Editing a nanobody against a clostridial PTS EIIA type-4 protein

A tyrosine stands out on one helix of the target, offering an aromatic ring to pack against and a hydroxyl for hydrogen bonds. The target is a PTS EIIA type-4 domain-containing protein from Clostridia, and the binder is a nanobody of 115 residues. Nothing here is measured: all structures and outcomes are computed predictions.

Target sequence: MVAFVITGHNHFASGMISAVEMIMGEQKNVGIVDFLPEDDINVLDRKLMESFEKLDTTEGVIIFADLPGGSPFNRSMVMLAENPKFNIHVLSGTNLPLLVEALNARTYTSGVSQMIADLVNISSSTIVYGNKMLEDHMGKE

Starting nanobody: EVQLVESGGGLVQTGDSLRLSCAASGSDISRLSVAWFRQAPGKQRELVARVSLLNIILYADFAKVRFTISRDTAKQTVYLQMSSLRPEDTAVYYCAVAGGDEAYWGQGTQVTVSS

This is the structural model for those sequences.
């Protein structure tokens, strides 16, 4: 089972996992790394490393970061470059439906690379414009 | 305990259509991700199509145009509509559902497409 680490500004990671747990129940092999206002880069790095050491990383790690170019994403890219043994892959722009998809998929999808390809493929489907759905429904009457 | 039973396989000719069915019992598939996989002799099992509990659909490249996955939560049944079948679609087709840390698999149904 691929290890997941969720990381982002303030309570992004802890907030996301709390929503996941309401929808799907408790999830195994998931690390939560909040980048709090009082944290510096060194604390963030330590939190990331502690997650890798606690998780089962034998099938690789996917890091789900909030914003591209933010510190959680940038430090995750550094971790990827400096720690090849964990087979780290980094995604940004994480939203709740993407996490739900990823958690469902890791129970029967082979390998980290295929999982990444699948998540990127469906990423545009994770956002729905509800007014368009209503217009399409009414147009079919 | 979740149980999955596939049906609808068989021997068909190139260009034919088939609809596979997967009857689920022991859980509510509206709360689970549902998928079809296939495995040809001597090959690895590969995803055909998946529907998440959020109704996000993923197709393998070979299936995007010719196959349609759907589910009927009232009947607790997952479908795979296959059209324009080719000999390379010959495989055992498996229904799967996933929830939490576990995946459940059906026994499989054989699809054979002749020239």
């Amino acid at each position: 089972m691929v290890a997941f680490v969720i990381t982002g500004h303030n309570h992004f990671a802890s907030g996301m996992i709390s929503a996941v747990e309401m929808i799907m129940g408790e999830q195994k092999n998931v690390g939560i790394v909040d980048f709090l206002p009082e944290d510096d880069i060194n604390v963030l790095d330590r939190k990331l490393m502690e997650s890798f050491e606690k998780l089962d990383t034998t099938e690789g790690v996917i890091i789900f970061a909030d914003l591209p170019g933010g510190s959680p994403f940038n430090r995750s890219m550094v971790m990827l470059a400096e720690n090849p043994k964990f087979n780290i892959h980094v995604l940004s722009g994480t939203n709740l439906p993407l996490l739900v998809e990823a958690l469902n998929a890791r129970t029967y999808t082979s390998g980290v690379s295929q999982m990444i390809a699948d998540l990127v493929n469906i990423s545009s489907s994770t956002i729905v414009y509800g007014n368009k759905m209503l217009e399409d429904h009414m147009g079919k009457e | 305990e979740v149980q999955l039973v596939e049906s609808g396989g068989g021997l068909v000719q190139t260009g034919d259509s088939l609809r596979l069915s997967c009857a689920a019992s022991g859980s509510d598939i509206s709360r689970l991700s549902v998928a079809w996989f296939r495995q040809a002799p001597g090959k690895q099992r590969e995803l055909v199509a998946r529907v998440s509990l959020l109704n996000i659909i993923l197709y393998a490249d070979f299936a995007k145009v010719r196959f349609t996955i759907s589910r009927d939560t009232a009947k607790q049944t997952v479908y795979l509509q296959m059209s324009s079948l080719r000999p390379e679609d010959t495989a055992v087709y498996y229904c799967a559902v996933a929830g939490g840390d576990e995946a459940y698999w059906g026994q499989g149904t054989q699809v054979t497409v002749s020239s």

Numbering is sequential along each chain and follows no antibody scheme. The tyrosine is target Y108, surrounded at the start by binder S33, A35, F37, R50, A98, A103 and W105. The binder's CDR2 lies against the helical stretches holding target E101 and I122, while CDR3 reaches toward target K28. Each variant is made from the template, meaning the best design so far, and is compared with it.

The first variant changes R to Y at position 50 and L to R at position 58, and it ranks far worse. In the template, these CDR2 residues do different jobs: R50 forms a salt bridge with target E101 and leans on Y108, while L58 rests against target D118, N121 and I122. The variant cannot be placed reliably on the target, so there are no new contacts to read, and this result alone cannot separate the edits.

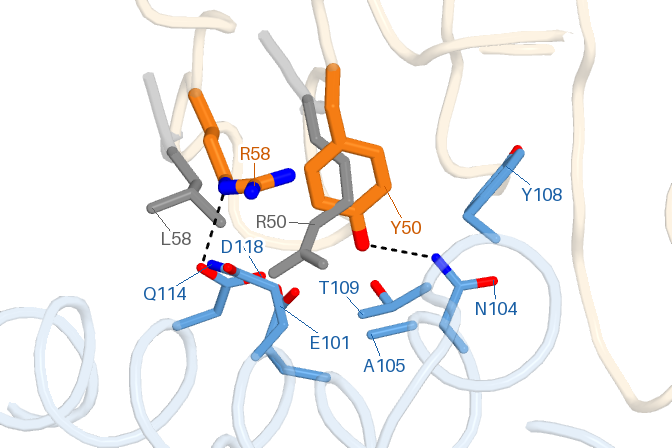
R to Y at position 50 and L to R at position 58, with old side chains in gray, new ones in orange, and target residues including E101, Y108 and D118 in blue. Dashes in these pictures mark polar contacts in a single prediction; the description keeps to bonds found in a majority of the models.

With L to M at position 53, predicted affinity stays about level. Both side chains are hydrophobic and similar in size, and both touch target V100 from CDR2, which probably explains the tolerance. Elsewhere, binder D101 loses contact with target M1. The template is unchanged.

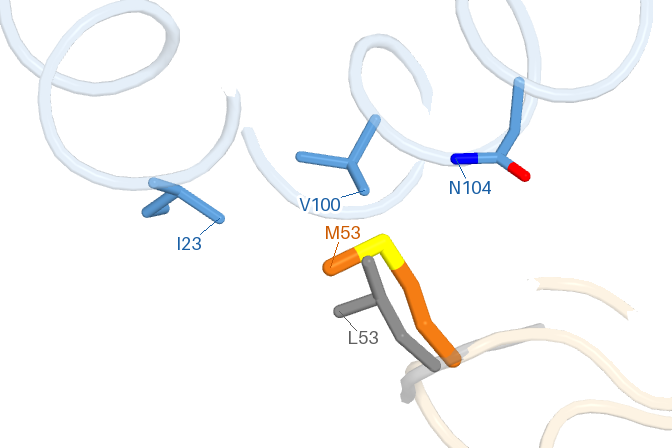
L to M at position 53, beside target I23, V100 and N104.

Combining S to K at position 33 with L to I at position 58 sends computed binding down sharply. S33, in CDR1, touches target N104 and hydrogen-bonds to Y108, whereas the variant has no dependable placement. A long lysine may not fit where serine sits, or the branching of isoleucine may disturb the packing near target I122. Either edit could be responsible.

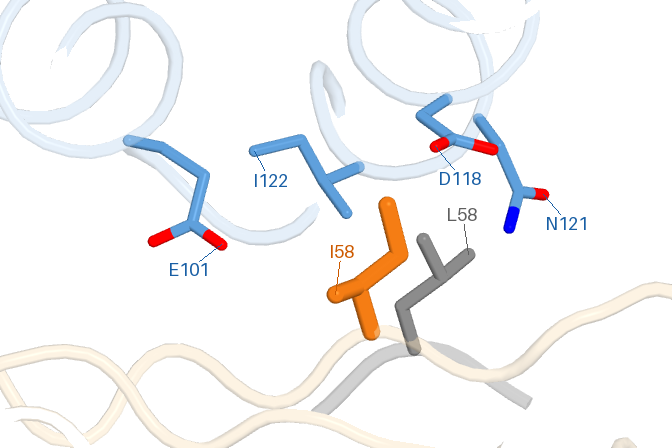
L to I at position 58, with target E101, D118, N121 and I122.

D to G at position 101 leaves the ranking about where it was. This CDR3 aspartate makes a salt bridge with target K28 and touches M1, while glycine only grazes target T107. Binder S33 also trades its packing against target N104 for a hydrogen bond. The salt bridge appears to be worth little, as is common for charge pairs exposed to water. The edit is not kept.

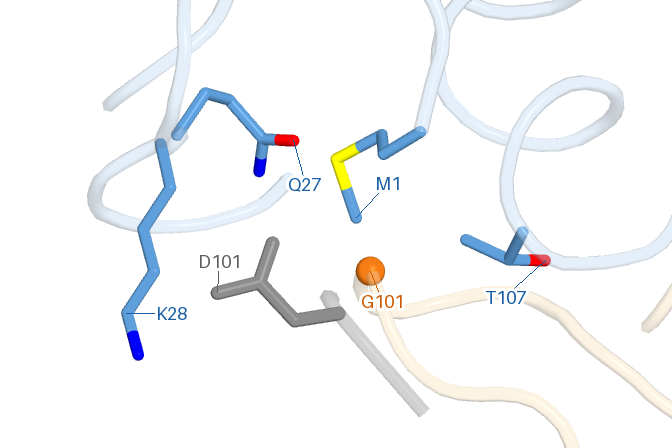
D to G at position 101, near target M1, Q27, K28 and T107.

The variant with L to H at position 58 is predicted to bind worse. Leucine lies against target D118, N121 and I122, but with histidine the binder's placement becomes uncertain. A flat, polar ring is probably a poor substitute for an aliphatic side chain next to the target's isoleucine.

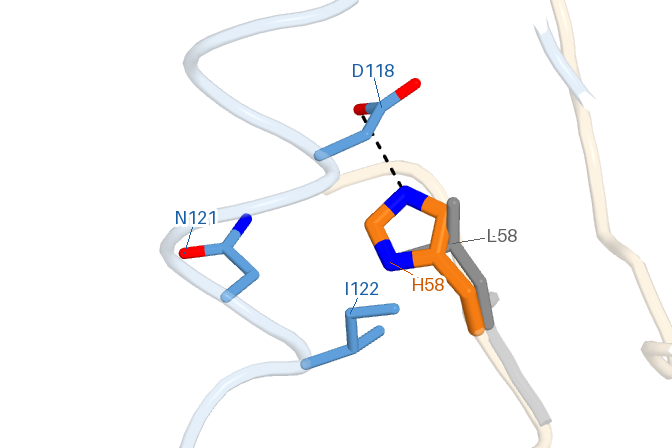
L to H at position 58, facing target D118, N121 and I122.

When R to Y at position 50 is made alone, predicted affinity falls steeply. Again no trustworthy complex emerges, so this edit is enough to cause a large loss without any change at position 58. Tyrosine could in principle pack against target Y108, but it cannot replace the salt bridge to E101. That suggests the charge and reach of arginine matter here.

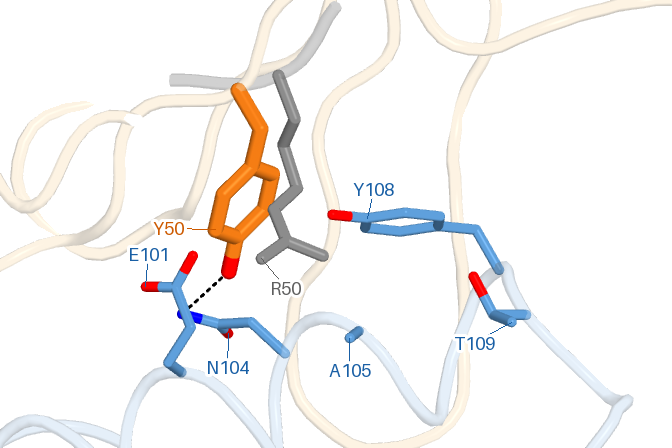
R to Y at position 50, among target E101, N104, A105 and Y108.

Changing S to D at position 33 gives a variant that ranks better. Serine hydrogen-bonds only to target Y108, whereas aspartate bonds to and packs against both N104 and Y108. A carboxylate can accept hydrogen bonds through either oxygen, which plausibly suits a place between an amide and a phenol. The gain comes even though binder D101 loses its packing with target M1 and K28, and binder A103 with target Y108. D33 joins the template.

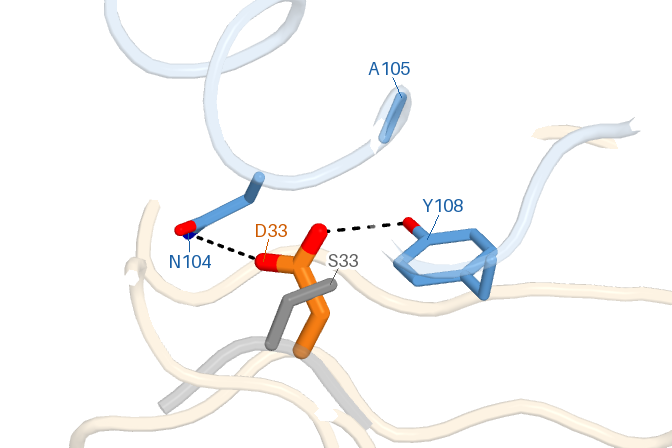
S to D at position 33, with target N104, A105 and Y108.

With G to L at position 100, computed binding goes down. The backbone of this CDR3 glycine hydrogen-bonds to target N104. Leucine loses that bond and merely brushes target T107, and binder D33 now sits near the like charge of target E101. Glycine may allow a loop shape that leucine cannot easily adopt.

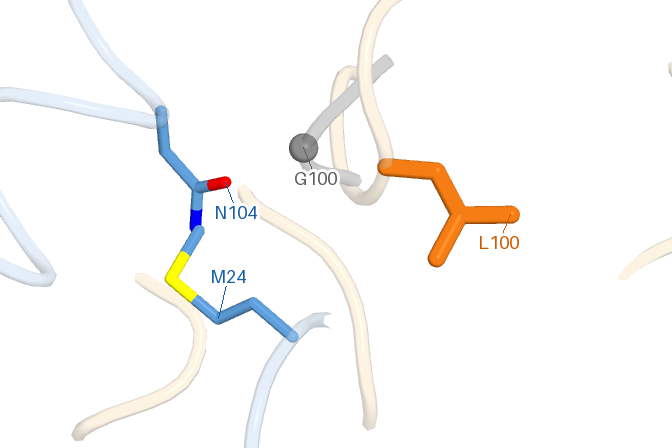
G to L at position 100, near target M24 and N104.

A variant carrying L to R at position 53 and I to M at position 56 is predicted to bind far worse. In the template, L53 covers target V100, and I56 lies against target E101, I122, S125 and T126. The edited binder finds no convincing position. Putting a charge against valine could be costly, as could losing the compact shape of isoleucine, but the effects cannot be told apart.

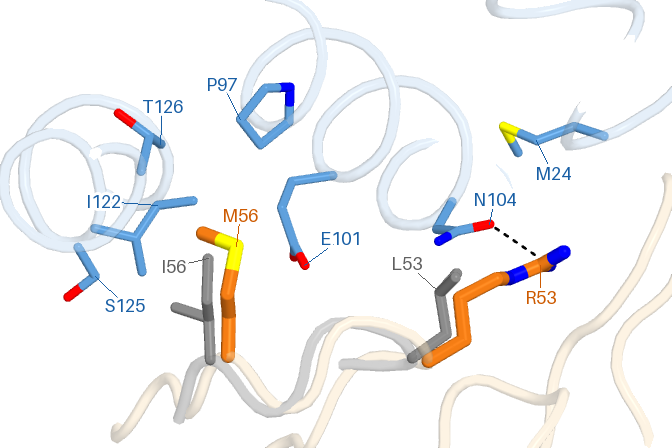
L to R at position 53 and I to M at position 56, with target M24, P97, E101, I122 and S125.

D to K at position 101 makes little difference to predicted affinity. In this template the aspartate only skims target T107, and lysine adds equally faint contact with target M24 and E26, while binder D33 comes close to target E101. Since neither glycine nor lysine makes much difference, charge does not seem to be what counts at this binder position. The template keeps its aspartate.

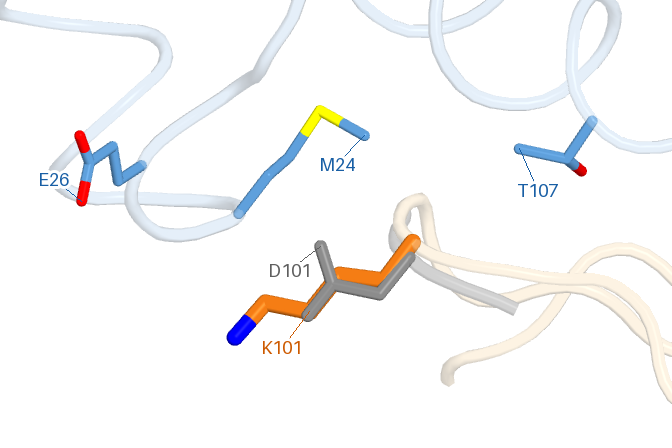
D to K at position 101, alongside target M24, E26 and T107.

After D to A at position 33, the design ranks far worse. Alanine has no side-chain oxygen with which to bond to target N104 or Y108, and the complex is no longer predicted with confidence. Serine and aspartate both bond to Y108, so this position seems to need a hydrogen-bonding group, and small size alone is not enough.

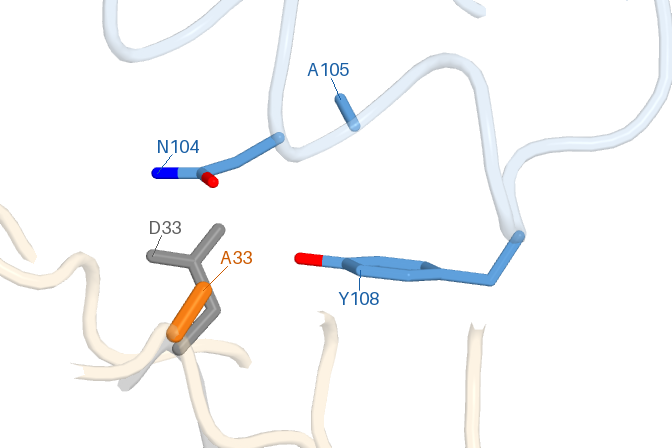
D to A at position 33, next to target N104, A105 and Y108.

With D to N at position 101, predicted affinity rises. Where aspartate hardly meets the target, asparagine hydrogen-bonds to the backbone of target E26 and K28 and packs against Q27 and K28. Binder A103 also gains contact with target T107. An amide can both donate and accept hydrogen bonds, so it is a good partner for exposed backbone. That may be why it helps where aspartate, glycine and lysine are roughly interchangeable. N101 is carried forward with D33.

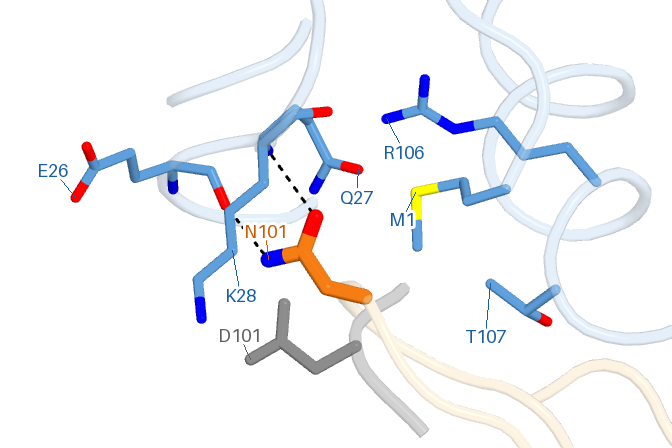
D to N at position 101, with target E26, Q27, K28 and T107.

L to N at position 54 takes computed binding down a long way. Leucine, in CDR2, covers target P97, V100 and E101. Asparagine gives up that packing for a hydrogen bond to E101. Elsewhere, binder G100 gains a backbone bond to target N104, and binder D33 nears target E101. The new bonds apparently cannot repay the lost hydrophobic contact with proline and valine.

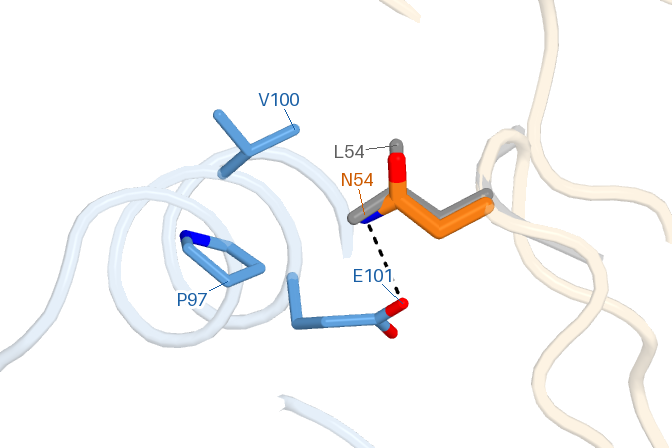
L to N at position 54, beside target P97, V100 and E101.

Changing G to L at position 99 gives a design predicted to bind worse. This CDR3 glycine lightly contacts target N104, and leucine finds no consistent partner on the target. Binder A35 gains packing against target Y108, and binder A98 against target N104, but binder D33 loses its bond to N104 and lies near the like charge of target E101. The added bulk may shift the loop and its neighbours while contributing no contact of its own.

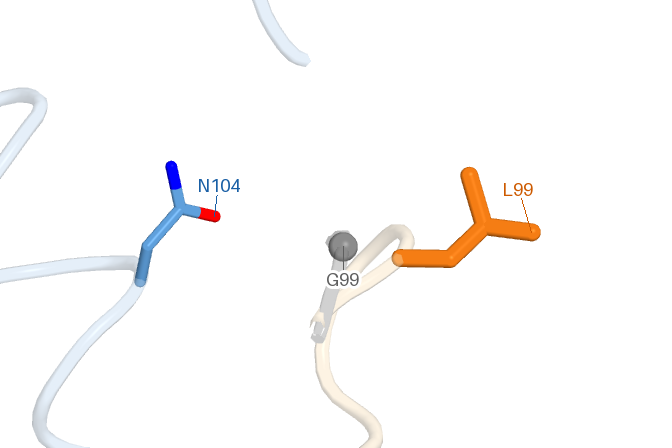
G to L at position 99, near target N104.

The variant with S to Y at position 52 ranks far worse. This small CDR2 serine hydrogen-bonds to target E101, the glutamate that binder R50 also holds. With tyrosine there is no reliable arrangement to inspect. Its hydroxyl sits at the far end of a bulky ring, so it probably overshoots the glutamate and crowds the interface.

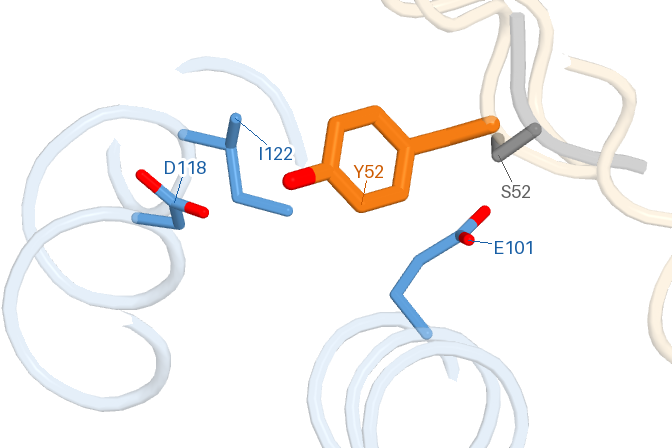
S to Y at position 52, near target E101, D118 and I122.

On changing I to Y at position 56, predicted affinity falls sharply. Tyrosine keeps the contacts of isoleucine with target E101, I122 and S125, and even adds a hydrogen bond to the S125 backbone. Binder L54 loses touch with target E101, binder D33 approaches that same glutamate, and binder A103 regains target Y108. These shifts do not explain so large a loss, a reminder that added contacts need not mean a better design.

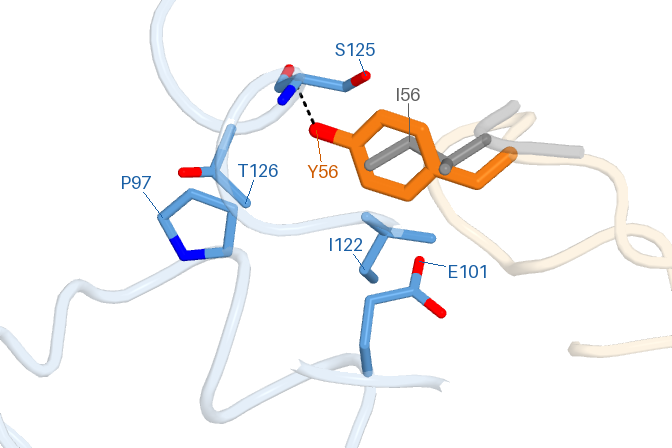
I to Y at position 56, among target P97, E101, I122, S125 and T126.

Pairing L to M at position 53 with A to S at position 98 yields a variant predicted to bind better. Methionine keeps target V100 and reaches M24 as well. In CDR3, alanine only packs against target Y108, while serine also packs against N104, hydrogen-bonds to N104 and T107, and bonds to Y108 through its backbone.

The neighbours adjust. Binder D33 loses its bond to target N104, gains a backbone bond to Y108 and sits near E101. Binder A35 now meets target Y108 as binder R50 leaves it, and binder L54 loses target E101. Methionine alone was neutral on an earlier template, which points toward serine, but serine is never tested alone and the gain belongs to the pair. Both edits enter the template.

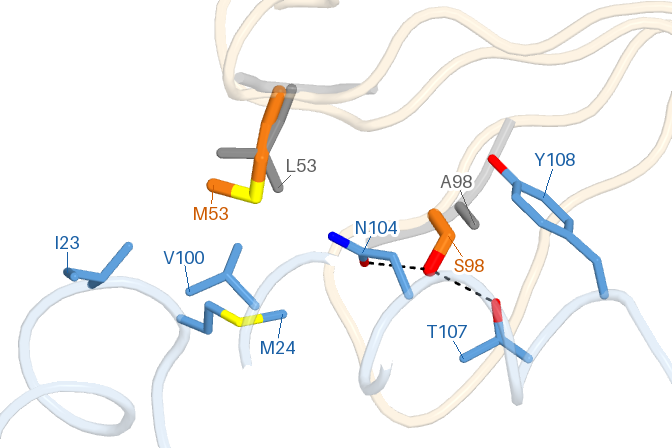
L to M at position 53 and A to S at position 98, with target M24, V100, N104, T107 and Y108.

With L to H at position 54 and S to D at position 98, computed binding goes far down. In the template, L54 covers target P97 and V100, and S98 bonds to target N104, T107 and Y108. How the variant would sit on the target is uncertain. Histidine may be too polar for that hydrophobic patch, as asparagine seems to be, and aspartate may bring an unwelcome second negative charge to the spot occupied by binder D33. The loss cannot be assigned to either edit, and neither is kept.

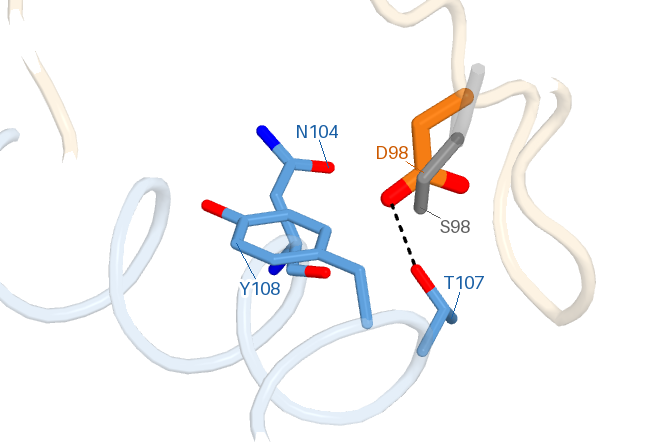
S to D at position 98, beside target N104, T107 and Y108.

The best design overall carries S to D at position 33, L to M at position 53, A to S at position 98 and D to N at position 101. It ranks far better than the starting nanobody, and its interface is predicted with confidence.

Final nanobody: EVQLVESGGGLVQTGDSLRLSCAASGSDISRLDVAWFRQAPGKQRELVARVSMLNIILYADFAKVRFTISRDTAKQTVYLQMSSLRPEDTAVYYCAVSGGNEAYWGQGTQVTVSS

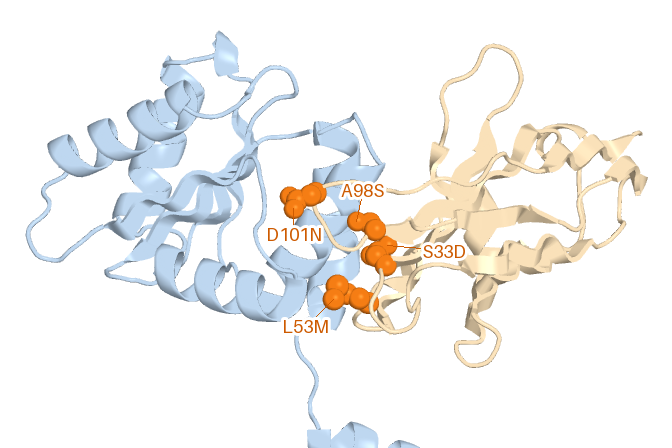
The whole final complex, with the target in pale blue, the binder in pale orange, and the side chains that differ from the start as orange spheres.

The predictions favor a binder that surrounds target Y108 and offers short polar side chains to it and to nearby N104 and T107. Aspartate fills that role at binder position 33, where alanine fares badly, and serine probably does so at 98. Binder A35, F37, A96, A103 and W105 complete the packing around the ring, though none is tested by an edit. Against target E101, the favored residues are arginine at binder position 50 for the salt bridge and a small serine at 52 for the hydrogen bond.

Along the rest of CDR2, the predictions favor hydrophobic side chains without rings: leucine or methionine at 53 and leucine at 54 against target V100, and isoleucine at 56 and leucine at 58 against target I122. In CDR3 they favor glycine at 99 and 100, and a neutral amide at 101 to meet the backbone of target E26 and K28. They argue against tyrosine at binder positions 50, 52 and 56, polar replacements at 54 and 58, and the bulk of leucine at 99 and 100.